Antibody Fv variants against TatB

The target is preprotein translocase subunit TatB, from Bacillota.

Target sequence: MVDARGCSCPEPVIMIKKALSSKESRYEMMVDSKNALENVTRFVKGEGYDVVVTEENGEYKLVITK

Starting antibody Fv, with each chain numbered sequentially: VH: EVQLVQSGAEVKKPGSSVKVSCKASGGSSIYDGTSWVRQAPGQGLEWMGAIMPGFGKTNYAQKFQGRVTITADESTSTAYMELSSLRSEDTAVYYCARLNILSFALEYWGQGTLVTVSS VL: NFMLTQPHSVSESPGKTVTISCTRSSGSIGYQEVQWYQQRPGSAPTTVIYEDDKRPSGVPDRFSGSIDSSSNSASLTISGLKTEDEADYYCQSLDLSSFTVIFGGGTKLTVL

Co-folded model of the target and the binder:
């Protein structure tokens, strides 16, 4: 689980980039802004991953799979 | 290939401002930013700040907060750094550099702009 | 913020190997990737190592980078030294907590 709630751009993208270096097939991440959600989603899709997002009360959980 | 071309040397009086431009040629991505780094004579590199337009973010080193303004014009591929309230210790070569926010490398550097502050 | 500390100067003979250290003052050196820049006199810096140990195209493989977590440092190693390697070298990393780019103080390499 990568927890990027309370982080401002571009920090969430940097955090998930570092996590993806482990080359695992599944990651989970939390963000708390639409800007972070959009930026992380664009990045991981560009890296060839699929993303499923769950939203609750302005927080977003991303499940990132390959 | 990316090239960064900066505006020419300037001689300034204390208390004035300087604005240096940095025009990029070549491709860019949303992960590209522009950093500004200065180097006083005989000294090391000192980071001033950066703009990351793909993320709508501009950051300044604490030392320069309140005196530096970094902007970008995407239509002309040009970044600007303005330093106000100049003092003699601001005499330096000012570099722009292409920042890749995914690697945090300063991948390409401009040729430098000498700013001399003298009374 | 943390500091990156480099030796002020190093020297070595042509054909030999030199290692330039870059020690992080607080937090792990492994928290953020380290870059190395070469600056020849009168010129802008150029990148010789990025992301700890990767070389840009055109940088010879006698330049290598490494991380040592036990000493909390990064190193630039230049083997087969040539007179053209005489330059100032800077390490650099990011302080993610403040989004501050941190440079080391620089090392003057003399090739004798």
């Amino acid at each position: 689980m990568v927890d990027a709630r309370g982080c401002s751009c571009p920090e969430p993208v940097i955090m998930i980039k570092k996590a993806l270096s482990s080359k695992e097939s599944r990651y989970e991440m939390m963000v708390d802004s639409k800007n972070a959600l959009e930026n992380v989603t664009r990045f991981v899709k560009g890296e060839g991953y699929d993303v499923v997002v769950t939203e609750e009360n302005g927080e977003y959980k991303l499940v990132i799979t390959k | 290939e990316v090239q960064l071309v900066q505006s020419g040397a300037e001689v300034k009086k204390p208390g004035s401002s300087v604005k240096v431009s940095c025009k990029a040629s070549g491709g860019s991505s949303i992960y590209d930013g522009t950093s500004w780094v200065r180097q006083a004579p005989g000294q090391g590199l000192e980071w001033m700040g950066a703009i990351m337009p793909g993320f709508g973010k501009t950051n300044y080193a604490q030392k320069f907060q309140g005196r530096v303004t970094i902007t970008a014009d995407e239509s002309t591929s040009t970044a600007y750094m303005e330093l106000s309230s100049l003092r003699s210790e601001d005499t330096a070569v000012y570099y722009c550099a292409r920042l890749n926010i995914l690697s945090f490398a300063l991948e390409y550097w401009g040729q430098g702009t000498l700013v001399t502050v003298s009374s | 913020n943390f500091m990156l500390t480099q030796p002020h100067s190093v020297s070595e003979s042509p054909g030999k190997t030199v290692t330039i250290s870059c020690t992080r003052s607080s937090g792990s050196i492994g928290y953020q990737e380290v870059q190395w820049y070469q600056q020849r006199p009168g010129s802008a810096p150029t990148t010789v190592i990025y992301e700890d140990d990767k070389r840009p195209s055109g940088v010879p493989d006698r330049f290598s980078g490494s991380i040592d977590s036990s000493s909390n440092s990064a190193s630039l190693t230049i083997s087969g030294l040539k007179t053209e390697d005489e330059a100032d070298y800077y390490c650099q990393s990011l302080d993610l907590s403040s989004f501050t780019v941190i440079f080391g103080g620089g090392t003057k390499l003399t090739v004798l």

All structures and outcomes here are computed predictions, and no binding was measured.

The first variant changes heavy-chain Ile101 to Val, in the CDR-H3 loop. The starting design cannot be placed on the target with confidence, so there is no telling what the isoleucine touches. The variant comes out far ahead in the prediction and becomes the running best. Val101 rests against Pro10, in a loop of the target. Valine keeps the branched, hydrophobic character of isoleucine with one carbon fewer, which may let the binder settle closer to the proline ring, though there is no reliable earlier pose for comparison.

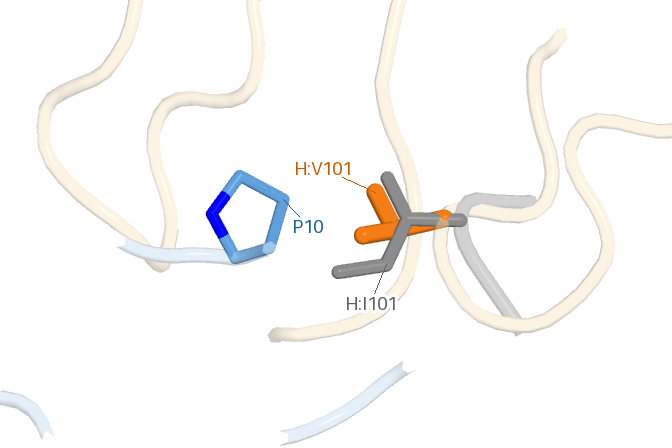
Heavy-chain Ile101 to Val beside target Pro10, with the old side chain in gray, the new one in orange and the target in blue. In every panel, a dashed line is a polar contact in that particular model; the text counts only contacts that most of the models share.

Next comes light-chain Phe99 to Met, in CDR-L3, where the phenylalanine lies against target Pro10, Glu11 and Ile14. The modelled interface improves, and Met99 joins the running best. The methionine keeps Pro10 and Ile14 but lets go of Glu11, while light-chain Leu94 now reaches Ile14 too. A slimmer hydrophobic side chain probably leaves more room than the rigid ring for this loop to fit against the start of the target's helix.

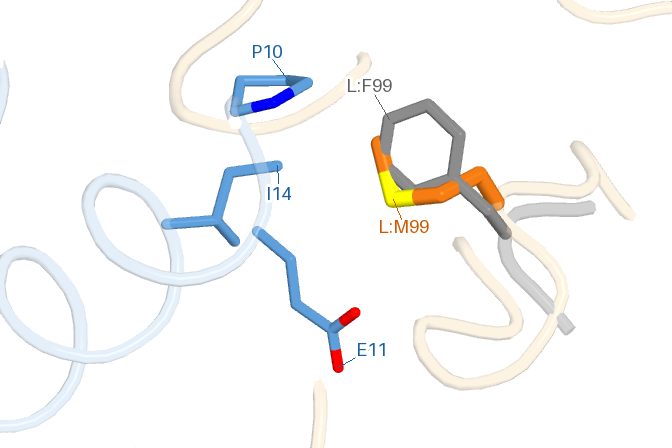
Light-chain Phe99 to Met, with target Pro10, Glu11 and Ile14.

In CDR-H1, the substitution of heavy-chain Tyr31 to His replaces a ring that leans on target Phe43. Predicted binding is much weaker than for the running best, so the tyrosine stays. His31 finds no lasting partner, and the contacts around it shift: heavy-chain Lys57 and Val101 leave target Pro10, while heavy-chain Phe55 meets target Cys9 and heavy-chain Leu102 meets target Val13. The smaller, more polar ring seems a poor replacement for the aromatic contact with Phe43.

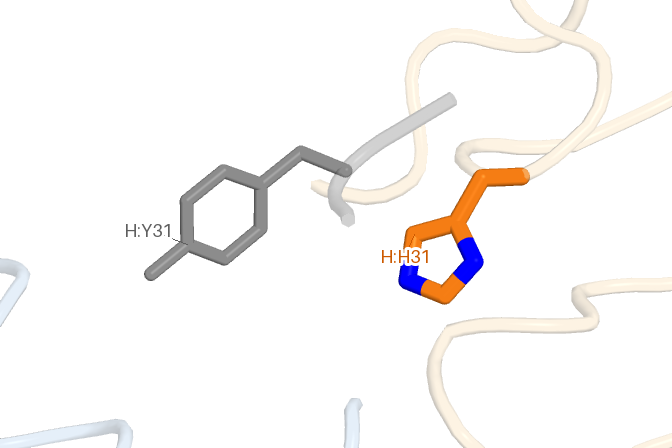
Heavy-chain Tyr31 to His, with the old binder laid onto the new pose and no target residue close enough to draw.

Another variant takes heavy-chain Phe55 to Asn. This CDR-H2 phenylalanine touches both Pro10 in the target's loop and Asn39 in a target helix. The variant underperforms badly in silico and is set aside. It no longer has a dependable pose, so its contacts cannot be read. A likely explanation is that a small polar amide cannot span the surface that the large hydrophobic ring covers.

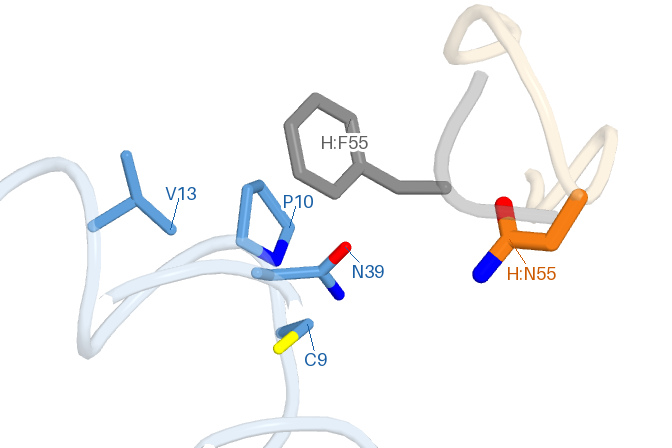
Heavy-chain Phe55 to Asn, with the variant laid onto the earlier design's pose near target Cys9, Pro10, Val13 and Asn39.

Heavy-chain Tyr31 to Trp returns to the residue facing target Phe43. The modelled interaction gets weaker, and the running best is unchanged. Trp31 keeps the Phe43 contact and adds target Val13, while heavy-chain Lys57 trades its contact with target Pro10 for a hydrogen bond to target Ser8. The bulkier ring may nudge the heavy chain out of its favored position, so touching more of the target need not mean a better fit.

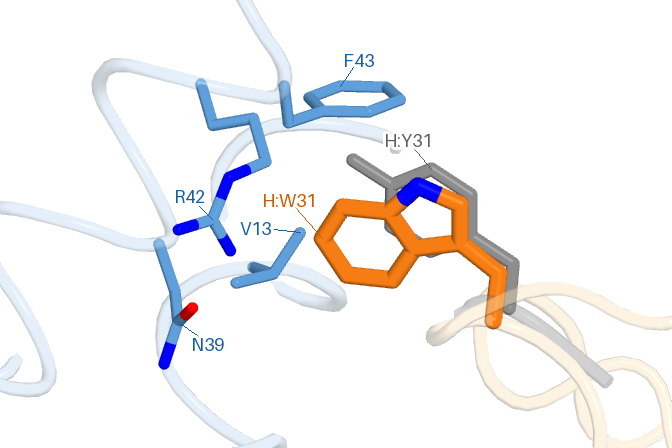
Heavy-chain Tyr31 to Trp among target Val13, Asn39, Arg42 and Phe43.

Next door, heavy-chain Ile30 to Arg alters a residue that only grazes target Arg42. Predicted binding is about the same, and the substitution is not carried forward. Arg30 lies against Arg42, bringing two positive charges close together. The added contact and the repulsion may roughly cancel.

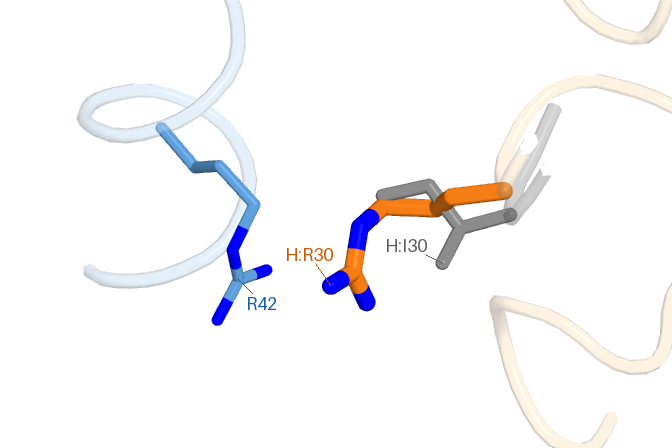
Heavy-chain Ile30 to Arg beside target Arg42.

Heavy-chain Asn100 to Leu changes a CDR-H3 residue that has no consistent contact with the target. The variant comes out level in the prediction, so Asn100 remains. The leucine finds no partner either, although heavy-chain Leu102 picks up target Val13. Extra hydrophobic surface presumably earns little where it is not buried against the target.

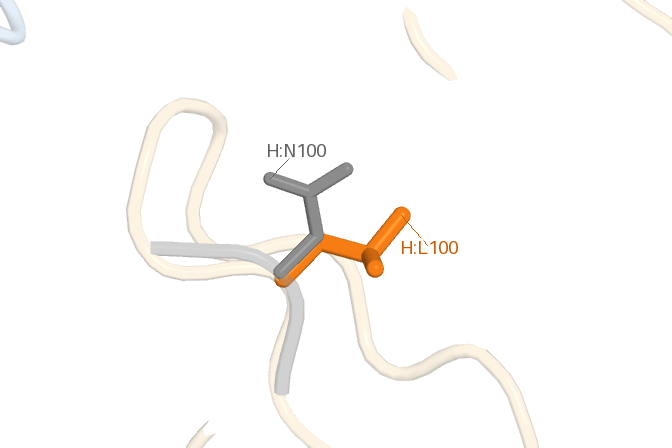
Heavy-chain Asn100 to Leu, with no target residue near enough to show.

With heavy-chain Tyr31 to Val, a short branched side chain takes the place of the ring on target Phe43. The modelled interface deteriorates sharply, and the variant is dropped. Val31 has no stable hold on the target. A new hydrogen bond from heavy-chain Lys57 to target Ser8 and a contact between heavy-chain Leu102 and target Val13 do not make up for that. Reaching Phe43 appears to matter here: histidine and valine lose it and fare worst, while tryptophan keeps it and costs less.

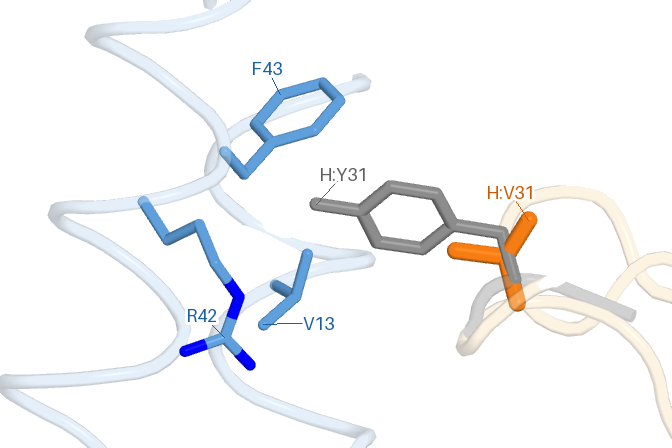
Heavy-chain Tyr31 to Val, with target Val13, Arg42 and Phe43.

In CDR-H2, heavy-chain Lys57 to Pro replaces a long side chain that runs alongside target Pro10. This variant falls far behind in the prediction, leaving the running best as it is. Pro57 does not stay in touch with the target, and light-chain Met99 also loses target Ile14. Proline lacks the reach and charge of lysine and also constrains the backbone, any of which could contribute.

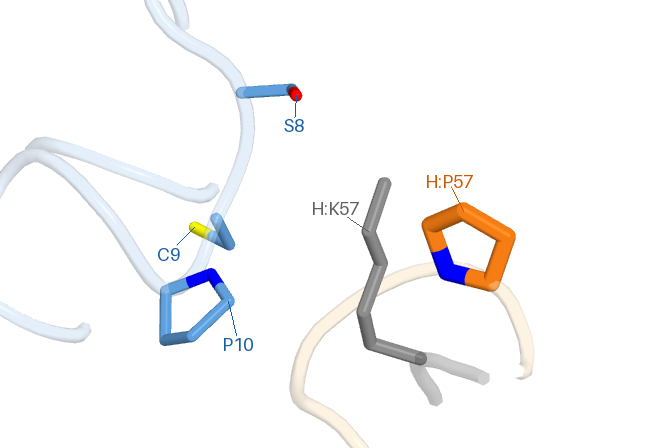
Heavy-chain Lys57 to Pro near target Ser8, Cys9 and Pro10.

Light-chain Glu33 to Gln, in CDR-L1, changes a residue that forms a salt bridge with target Lys17. Predicted binding is much weaker, and the glutamate is retained. Gln33 still reaches Lys17, but through a hydrogen bond alone. Because the two side chains are nearly the same size and shape, the result points to negative charge as the useful feature opposite this lysine.

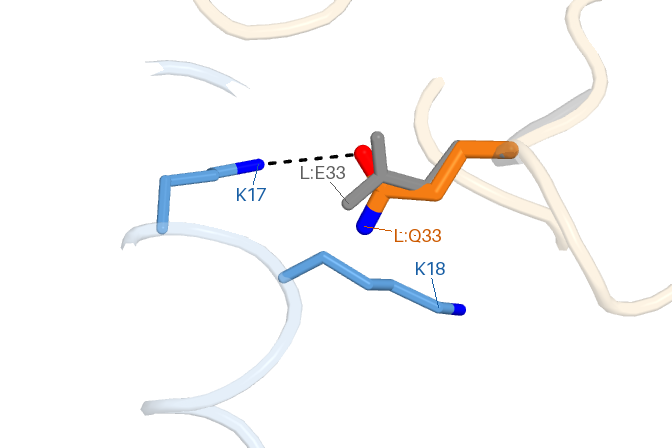
Light-chain Glu33 to Gln, with target Lys17 and Lys18.

Heavy-chain Lys57 to Phe puts an aromatic ring where the lysine meets target Pro10. The modelled interaction gets far weaker, so Lys57 stays. Phe57 still touches Pro10, and the contacts do not explain the loss. Taken with the proline variant, this suggests that something about lysine, perhaps its flexibility or charge, matters beyond simple contact.

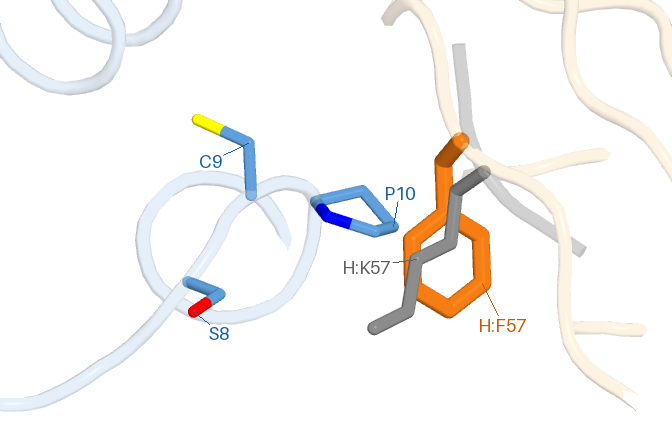
Heavy-chain Lys57 to Phe near target Ser8, Cys9 and Pro10.

In CDR-L3, light-chain Leu94 to Asp swaps out a side chain that sits against target Ile14. The variant underperforms in silico and is not kept. Asp94 makes no lasting contact, light-chain Met99 also loses Ile14, and heavy-chain Lys57 comes off target Pro10, though light-chain Tyr31 gains a backbone hydrogen bond to target Lys18. A short, charged side chain is probably a poor partner for the hydrophobic isoleucine.

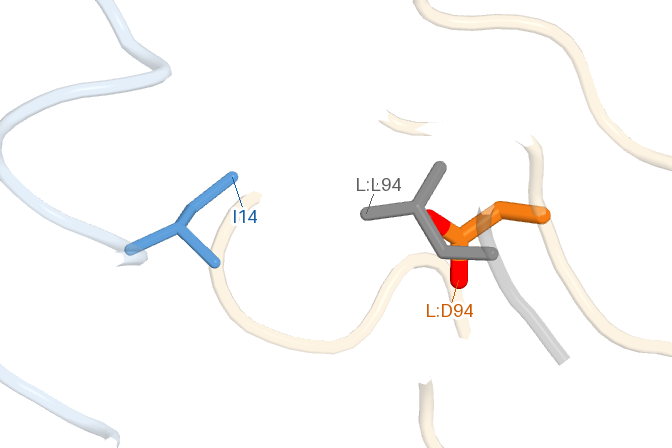
Light-chain Leu94 to Asp, with target Ile14.

Light-chain Leu94 to Ile replaces the same neighbor of target Ile14 with its isomer. The modelled interface deteriorates greatly, and the running best keeps its leucine. Ile94 fails to hold the contact, and heavy-chain Lys57 again loses target Pro10. Isoleucine branches closer to the backbone, so the position seems to depend on the shape of leucine as well as its hydrophobicity. Why this costs more than aspartate is not clear from the contacts.

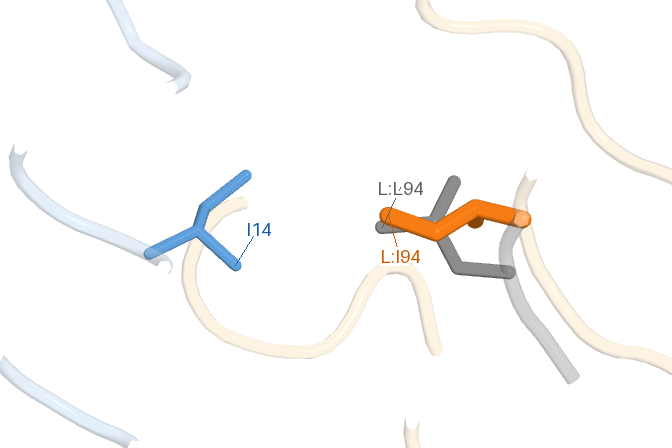
Light-chain Leu94 to Ile, with target Ile14.

The next variant combines three light-chain substitutions: Gly30 to Asp, Glu33 to Asp and Met99 to Leu. Beforehand, Gly30 makes a backbone hydrogen bond to target Lys18, Glu33 pairs with target Lys17, and Met99 touches target Pro10 and Ile14. Predicted binding is stronger, and all three enter the running best. Asp33 forms salt bridges with both Lys17 and Lys18, and light-chain Asp52 gains one with Lys18. Asp30 only brushes Lys18, while Leu99 keeps Pro10 and gives up Ile14. Better charge pairing with the target's lysines is a plausible reason for the gain, but the substitutions arrive together and none can be credited alone.

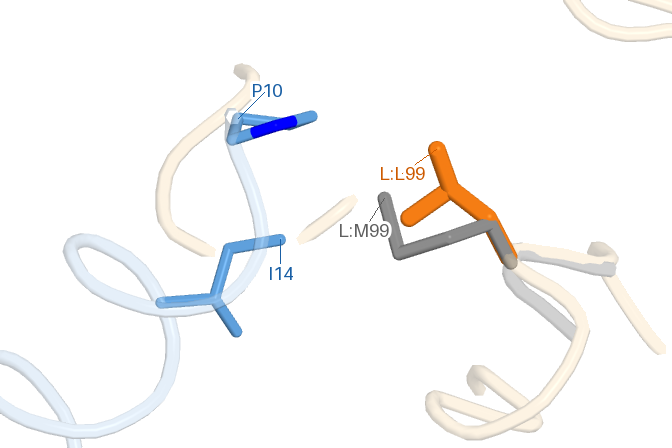
Light-chain Met99 to Leu, with target Pro10 and Ile14.

Another combination joins heavy-chain Asn100 to Arg with light-chain Asp30 to Gly and light-chain Tyr31 to Asp. The asparagine has no regular target contact, and both light-chain residues just skim target Lys18. The modelled interaction is essentially unchanged, and none of the three is adopted. Arg100 finds no partner, Gly30 and Asp31 remain at the fringe of Lys18, and heavy-chain Leu102 gains target Val13. These positions may be too peripheral to matter much, although opposing effects could also be cancelling.

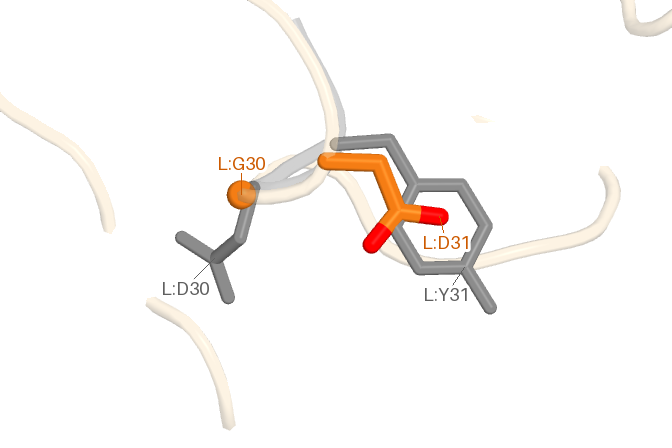
Light-chain Asp30 to Gly and Tyr31 to Asp, with no target residue close enough to appear.

The best design overall carries heavy-chain Val101 together with light-chain Asp30, Asp33 and Leu99. It far outperforms the starting design in silico, and its interface is predicted with confidence.

Final sequence: VH: EVQLVQSGAEVKKPGSSVKVSCKASGGSSIYDGTSWVRQAPGQGLEWMGAIMPGFGKTNYAQKFQGRVTITADESTSTAYMELSSLRSEDTAVYYCARLNVLSFALEYWGQGTLVTVSS VL: NFMLTQPHSVSESPGKTVTISCTRSSGSIDYQDVQWYQQRPGSAPTTVIYEDDKRPSGVPDRFSGSIDSSSNSASLTISGLKTEDEADYYCQSLDLSSLTVIFGGGTKLTVL

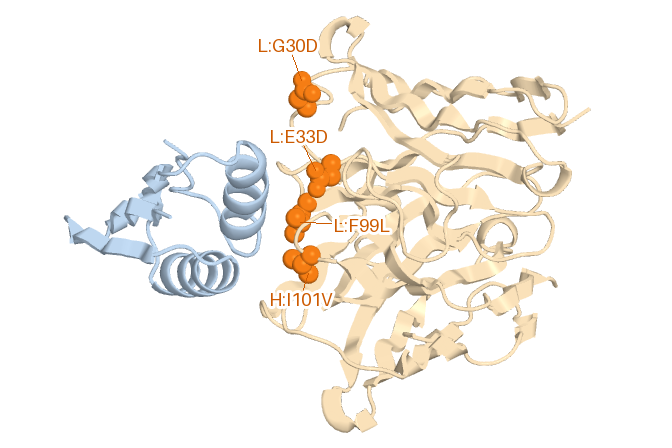
The whole final complex, with the target in pale blue, the binder in pale orange and the side chains that differ from the start as orange spheres.

Against this target, the predictions favor a binder that surrounds Pro10 with closely fitted side chains. Heavy-chain Met52, Phe55, Lys57 and Val101 and light-chain Leu99 do that job. In the heavy chain, the preference is for the large hydrophobic ring at 55, lysine over proline or phenylalanine at 57, and valine over isoleucine at 101. Light-chain position 99 appears to suit a hydrophobic side chain without a ring.

On the target's helical surface, Ile14 is covered by heavy-chain Phe104 and light-chain Leu94 and Leu96, with leucine specifically favored at 94. Target Phe43 meets heavy-chain Tyr31 and Leu102, and tyrosine is the best fit of the residues tried at 31. Target Lys17 and Lys18 call for negative charge, supplied by light-chain Asp33, Glu51 and Asp52.

The predictions argue against neutralizing light-chain position 33, putting small polar residues in place of heavy-chain Phe55 or light-chain Leu94, and shrinking or enlarging heavy-chain Tyr31. The changes tried at heavy-chain positions 30 and 100 bring no evident benefit. What the predictions reward is a close match of shape around the target's Pro10, Ile14 and Phe43, with acidic side chains facing its Lys17 and Lys18.